The target is a bacterial BrnT family toxin.

Target sequence: MTRHSKKRLFPEPIEFDWDEGNADKNWIRHHVSQNEAEFVFFNEPKFVFNDATHSKNEKRFVCLGKTRQGRHLFVSFIIREQKIRVISARDMTTKEHQEFDKYEKENS

Starting nanobody, numbered sequentially like the target: EVQLVESGGGTVQPGGSLRLSCEVSGTELIFDWWGWDRQAPGKQRELVATISVADFSTYADSVKGRFAISRDKDKNTVYLEMNNLKPEDTAVYYCDVGKVWFHASAWKISWGQGTQVTVSS

In silico complex, binder last:
Amino acid sequence: MTRHSKKRLFPEPIEFDWDEGNADKNWIRHHVSQNEAEFVFFNEPKFVFNDATHSKNEKRFVCLGKTRQGRHLFVSFIIREQKIRVISARDMTTKEHQEFDKYEKENS
Amino acid sequence: EVQLVESGGGTVQPGGSLRLSCEVSGTELIFDWWGWDRQAPGKQRELVATISVADFSTYADSVKGRFAISRDKDKNTVYLEMNNLKPEDTAVYYCDVGKVWFHASAWKISWGQGTQVTVSS
Repeated sequence: MTRHSKKRLFPEPIEFDWDEGNADKNWIRHHVSQNEAEFVFFNEPKFVFNDATHSKNEKRFVCLGKTRQGRHLFVSFIIREQKIRVISARDMTTKEHQEFDKYEKENS
Repeated sequence: EVQLVESGGGTVQPGGSLRLSCEVSGTELIFDWWGWDRQAPGKQRELVATISVADFSTYADSVKGRFAISRDKDKNTVYLEMNNLKPEDTAVYYCDVGKVWFHASAWKISWGQGTQVTVSS
């Protein structure tokens, strides 16, 4: 028999952990501002999944979604001390963008 | 409702290969991601591989380069190709699917009965 559970994903209220280690790198590397990365977490639609890579002790996640202006972002993050810590934020690749658009159409 | 059936497990020698399959059936077959977990006796459940709706795949460090996750959208089936198997890979392997509740900030995660993989000489 198939089993299931429900699990809260995000802390309430949603808050972000920015410091010198992550504050500027997404702007420098990908031209993604903190505001753009944060907006994705409040916008719909968005898709969140587990990332099996890295750290045996630190669960990592990916959020796929859009900014206010419609920019399609891939945002890697962790939850640390009840806050969202963005690890990286970049544009979706062409393939990722196409799959996101298909899913959005099928579910709207 | 969703039904998941894992298969393809078995006993192999170190260095061997197995291909696990997960058939997904039922109603409302719309998910954000698919994945494989494993649990060895006395150990915590470990996420092994995921593939997202955008076809982005991730792997645990312990299996990267040896395991490959894939989907067949036409058959609603998820696969895990396991190569160069080691005794440490011995576990029950579970197929997972997950769907995010946008308004509730929560996941609904479903998984099957599991399939046993044993790697021993």

All structures here are computed, and each reported effect rests on a prediction rather than a measurement.

## Design 1: I30M/A54E/K108S

The I30M/A54E/K108S variant, built from the starting nanobody, is predicted to be the weaker binder. Originally, I30 in CDR1 touches target Y103 and N107, A54 in CDR2 touches target E96, and K108 in CDR3 touches target H4. The variant has no reliable pose, though a glutamate beside E96 could invite repulsion. The starting sequence remains the working design.

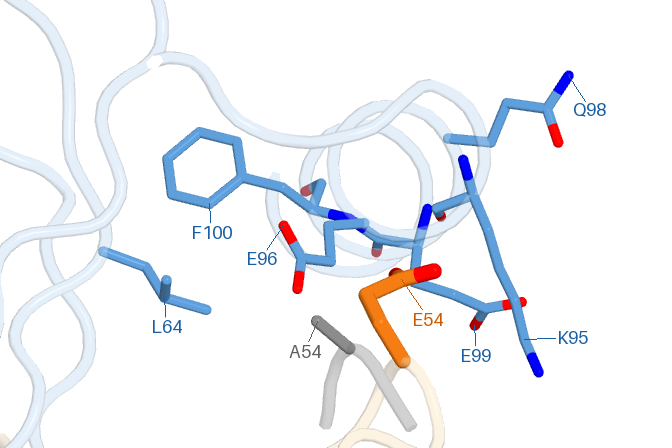
A54E overlaid on the earlier pose near target K95, E96 and E99, with the old side chain gray, the new orange and target residues blue. Each close-up shows one of several predicted models, with close polar atoms joined by dashes; some don't hold up in repeat predictions, and the text doesn't count them.

## Design 2: S52F/I109L

After S52F/I109L, the modelled interface is plausibly less stable. S52 in CDR2 lies against target F49, while I109 in CDR3 makes a backbone hydrogen bond with target S5. Phenylalanine may crowd the serine's space, but no dependable pose emerges to show it.

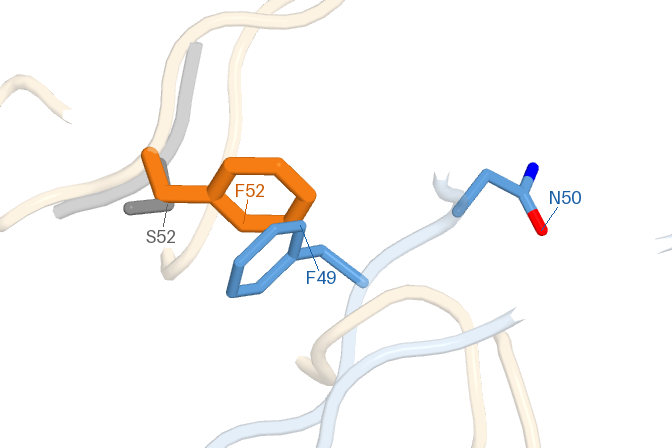
S52F overlaid on the earlier pose, beside target F49 and N50.

## Design 3: W33Y

After W33Y, the binder is expected to lose affinity relative to the working design. W33 in CDR1 rests against target F49. The variant's placement is uncertain, but this lone substitution suggests that aromatic character is not enough: the larger indole ring may cover the site better.

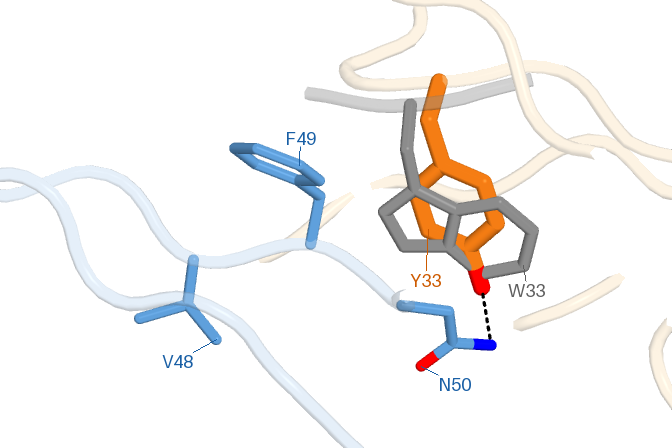
W33Y with target V48, F49 and N50.

## Design 4: T50I/S52G/F102I

The T50I/S52G/F102I variant probably binds less strongly, by prediction. In CDR2, T50 hydrogen-bonds to the backbone of target N50 and S52 touches target F49; in CDR3, F102 lies over target E44, K46 and F47. The substitutions remove hydroxyls and an aromatic ring, and without a credible pose their effects cannot be separated.

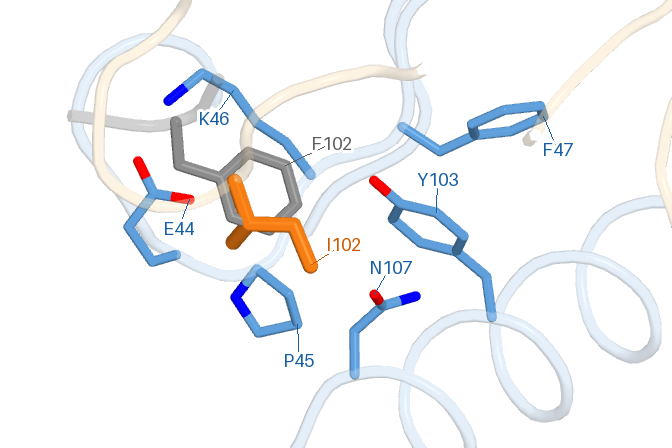
F102I amid target E44, K46, F47 and Y103.

## Design 5: T50Q/I109G

Built from the working design, T50Q/I109G is computed to be the weaker binder, and its position is unresolved. Glutamine may be too long to reproduce the threonine's bond to target N50. Glycine could loosen the binder backbone where it pairs with target S5.

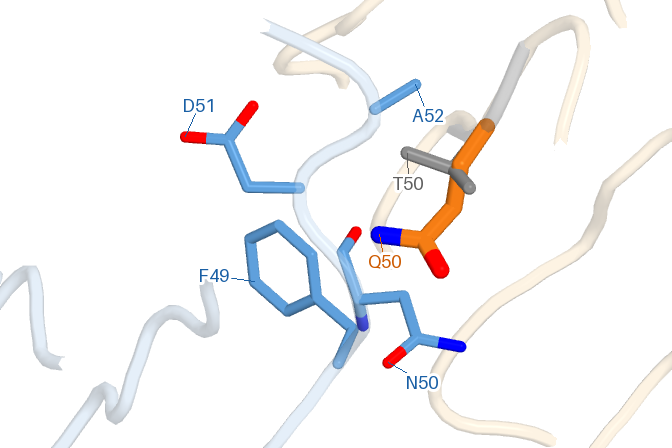
T50Q overlaid on the earlier pose, along target F49 to A52.

## Design 6: D32L/I109L

The predicted interface after D32L/I109L is plausibly less stable. D32 in CDR1 touches target F47, which might seem a natural partner for leucine. However, no trustworthy pose results, and the accompanying change at the binder's contact with target S5 leaves the cause open.

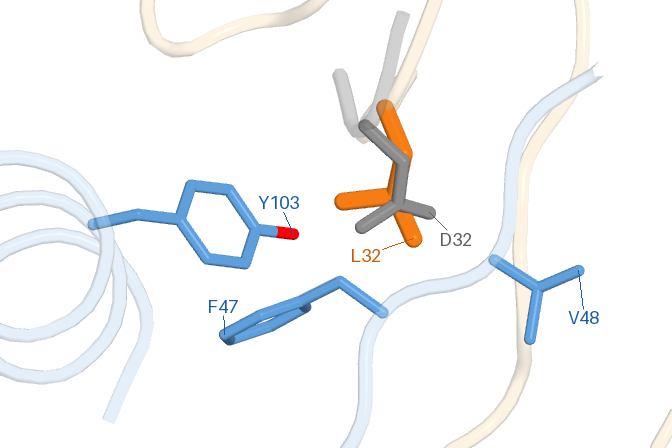
D32L near target F47, V48 and Y103.

## Design 7: A54G/F102M

With A54G/F102M, a loss in affinity is predicted. Glycine removes the methyl group beside target E96, and methionine replaces the flat ring over target E44, K46 and F47 with a flexible chain. Either could reduce packing, although the new contacts are undetermined.

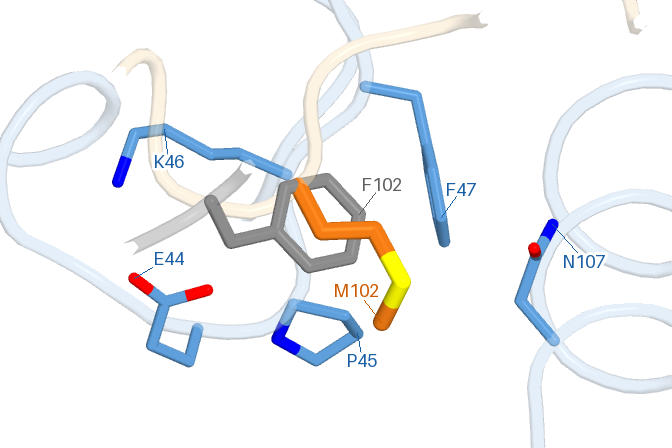
F102M beside target E44, K46 and F47.

## Design 8: A54K/F56R

The A54K/F56R variant is expected to bind less strongly and finds no convincing pose. Lysine could in principle pair with target E96. Arginine, however, replaces a CDR2 ring that packs against target F49 and F74, where burying a charge may be costly.

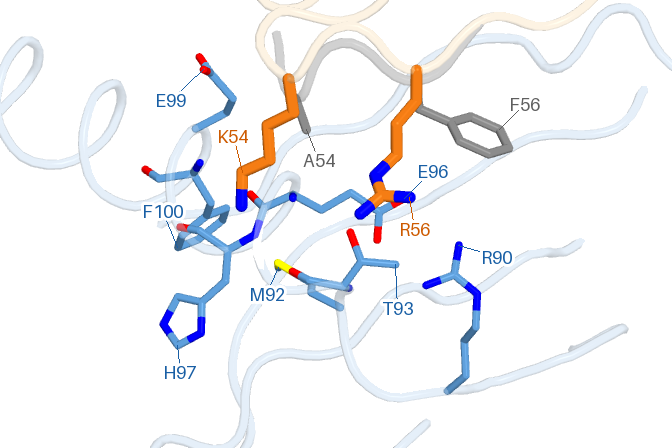
F56R and A54K overlaid on the earlier pose, near target R90, E96, E99 and F100.

## Design 9: S105T/I109K

The S105T/I109K variant is modelled as a weaker binder than the working design. In CDR3, S105 touches target F10 and pairs its backbone with target L9, as I109 does with target S5. The new residues could in principle keep those bonds, and the uncertain pose leaves the loss unexplained.

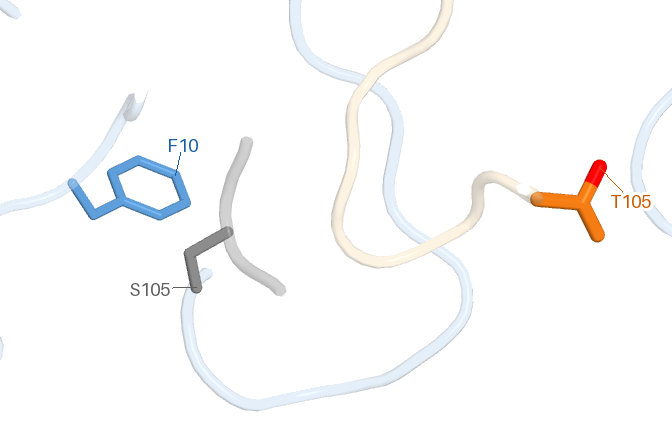
S105T overlaid on the earlier pose, next to target F10.

## Design 10: I30F/T58E/W107E

After I30F/T58E/W107E, the computed interface is plausibly less stable, with no well-defined pose. Besides altering the contact with target Y103 and N107, the substitutions introduce charge at awkward sites. T58 in CDR2 lies against acidic target D51, and W107 in CDR3 covers a largely hydrophobic patch including target L9, V48, F49 and F61. Glutamate may suit neither.

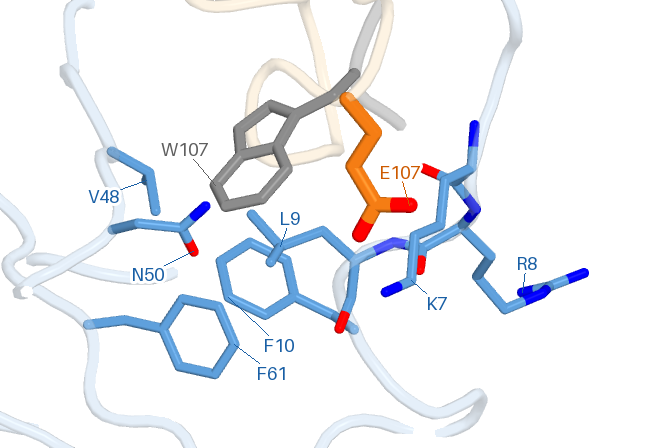
W107E overlaid on the earlier pose, among target K7, L9, V48 and F61.

## Design 11: V100Y

After V100Y, the binder is predicted to show a large gain in affinity. V100 in CDR3 touches only target V48, whereas tyrosine also reaches target L9, F10 and K46. Its ring probably fills hydrophobic space that valine leaves open, bridging separate stretches of the target. Binder W107 and Q113 also gain hydrogen bonds to the backbones of target V48 and M1, respectively. This variant becomes the working design.

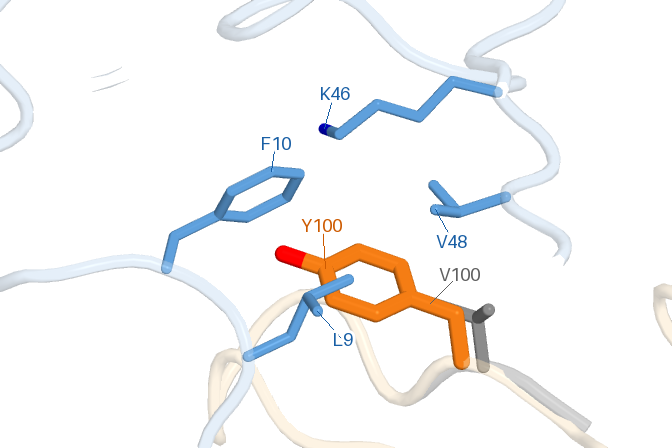
V100Y with target L9, F10, K46 and V48.

## Design 12: I30R/S105N/W107L

The I30R/S105N/W107L variant probably binds more strongly, according to the prediction. R30 gives up contact with target Y103 but hydrogen-bonds to target N107. N105 keeps its backbone pairing with target L9 and adds hydrogen bonds to target E12 and the F10 backbone, consistent with an amide suiting this loop.

L107 keeps the backbone bond to target K7 but loses the tryptophan's broad packing and its bond to V48, and binder Q113 releases target M1. The new polar contacts may outweigh these losses, though no substitution can be credited alone. All are carried into the working design.

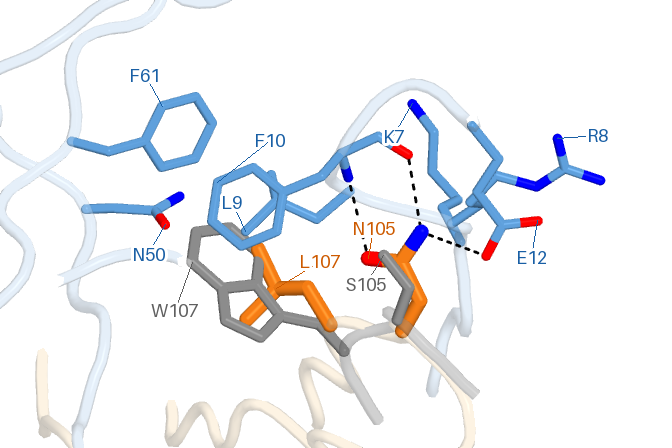
W107L and S105N near target K7, L9, F10 and E12.

## Design 13: F31N/V53P/T58D

Built from this working design, F31N/V53P/T58D is predicted to be much the weaker binder, and it docks differently. Position 31 in CDR1 moves from grazing target Y103 to meeting P13 and E15. Position 53 in CDR2 leaves target F47 and Y103 for F42. D58 loses the threonine's bond to the target A52 backbone and bonds to target S33, close to like-charged E36. Proline's rigidity or aspartate's charge may disfavor the original fit.

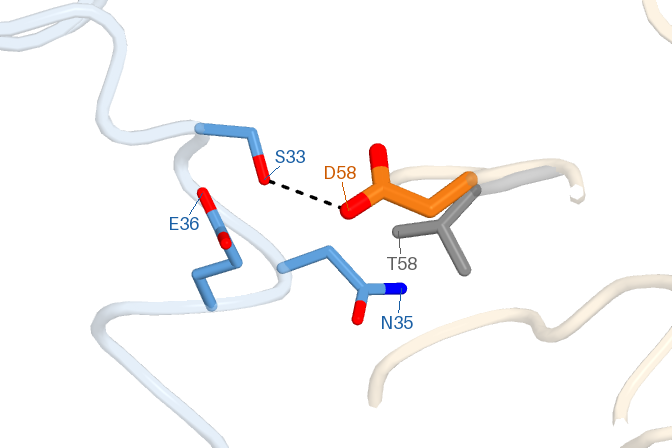
T58D near target S33, N35 and E36, with the old binder overlaid on the new pose.

## Design 14: R30N/V53Y/I109T

The modelled interface after R30N/V53Y/I109T is plausibly far less stable. The shorter N30 loses target N107. Y53 keeps target Y103 but trades F47 for K102, while T109 retains the backbone bond to target S5. Binder D32 also loses a hydrogen bond to the target V48 backbone. Tyrosine may be too bulky for the valine's place, shifting the neighboring loops.

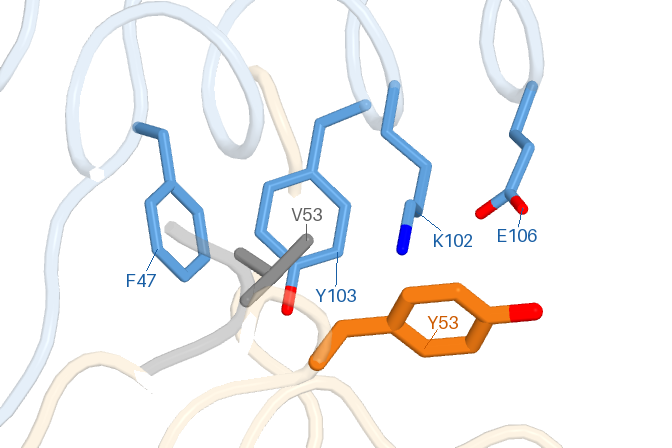
V53Y with target F47, K102 and Y103.

## Design 15: Y100R/L107I/S110T

After Y100R/L107I/S110T, a large loss in affinity is expected. R100 forms a salt bridge with target E44 and bonds to the K46 backbone, but it sits near that lysine's positive charge and abandons target L9, F10 and V48. I107 still pairs with target K7, and T110, like serine, only grazes target T2 to H4. Together with design 11, this suggests that hydrophobic packing at position 100 outweighs a salt bridge.

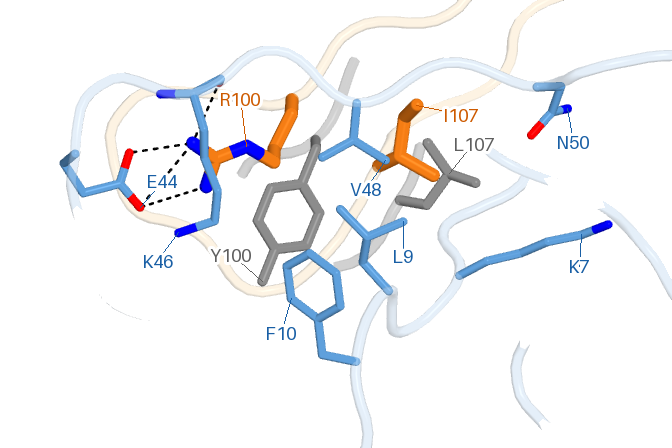
Y100R and L107I among target K7, L9, F10, E44, K46 and V48.

## Design 16: D32L/F56Y/N105W

The D32L/F56Y/N105W variant is computed to bind far less strongly. L32 keeps target F47 and adds Y103 but loses the bond to the V48 backbone. Y56 preserves packing with target F49 and F74. W105 lies against target K6, K7 and R8, forfeiting the hydrogen bonds to L9, F10 and E12. Binder K73 also loses its salt bridge with target E99. The added packing apparently cannot replace these polar contacts.

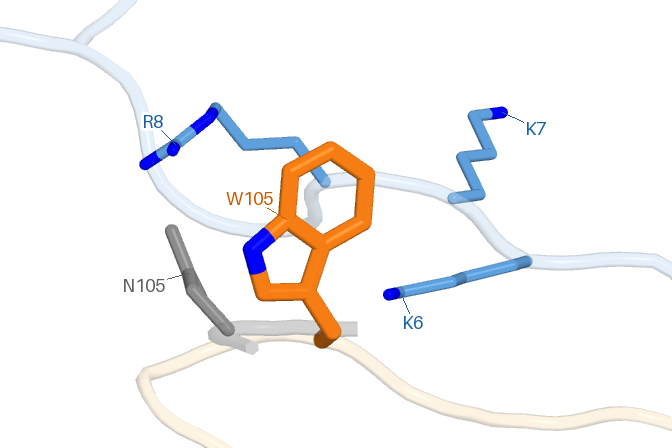
N105W beside target K6, K7 and R8, with the old binder overlaid on the new pose.

## Design 17: S52T/G98S

Built from the working design, S52T/G98S is predicted to be the stronger binder. T52 keeps target F49 and also reaches F47, so its extra methyl group may fill a small gap. Position 98 in CDR3 makes no lasting target contact as either residue, though serine could stiffen the loop. Binder W33 gains contact with target V48 and F56 with target K95, while R30 and D32 lose their hydrogen bonds. Both substitutions are kept, their separate contributions unknown.

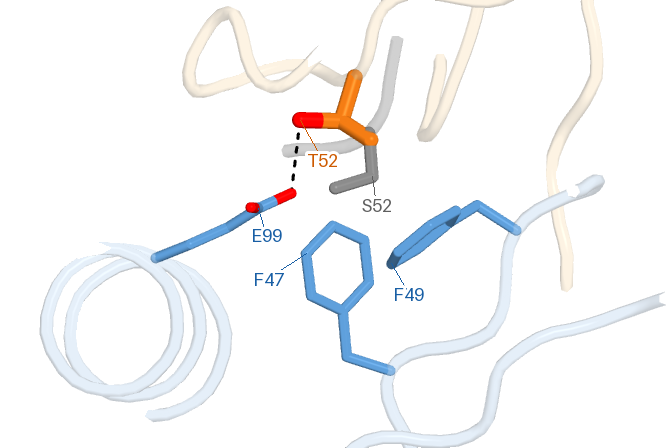
S52T with target F47, F49 and E99.

## What the predictions favor

Design 17 is the best overall, carrying I30R/S52T/G98S/V100Y/S105N/W107L. Its interface is confidently modelled, and its predicted binding is far stronger than that of the starting nanobody.

Final sequence: EVQLVESGGGTVQPGGSLRLSCEVSGTELRFDWWGWDRQAPGKQRELVATITVADFSTYADSVKGRFAISRDKDKNTVYLEMNNLKPEDTAVYYCDVSKYWFHANALKISWGQGTQVTVSS

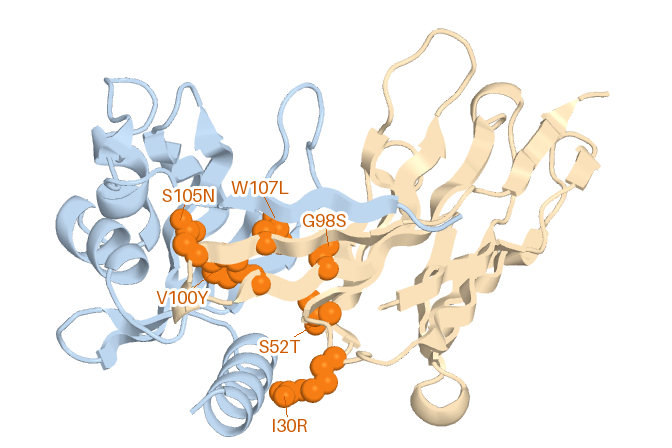
The final complex, with the target pale blue, the binder pale orange and side chains that differ from the start as orange spheres.

The predictions favor a binder that pairs with the target's N-terminal strand while covering the hydrophobic surface nearby. Binder W111, I109, L107 and N105 form backbone bonds with target R3, S5, K7 and L9, respectively. The clearest side-chain gain is tyrosine at binder position 100, against target L9, F10 and V48. Asparagine at 105 appears to suit target F10 and E12, and position 107 can do without a large ring.

Around target F47 to N50, the favored binder has tryptophan at 33, small hydroxyl-bearing threonines at 50 and 52, and compact valine at 53. It also retains F56 against target F49, T58 beside target D51, and F102 near target E44.

Changes to avoid include tyrosine at binder position 33 and, more tentatively because they are tested only in combination, charge at 56, 58, 100 or 107, bulky rings at 52, 53 or 105, and replacement of T50, A54, F102 or I109.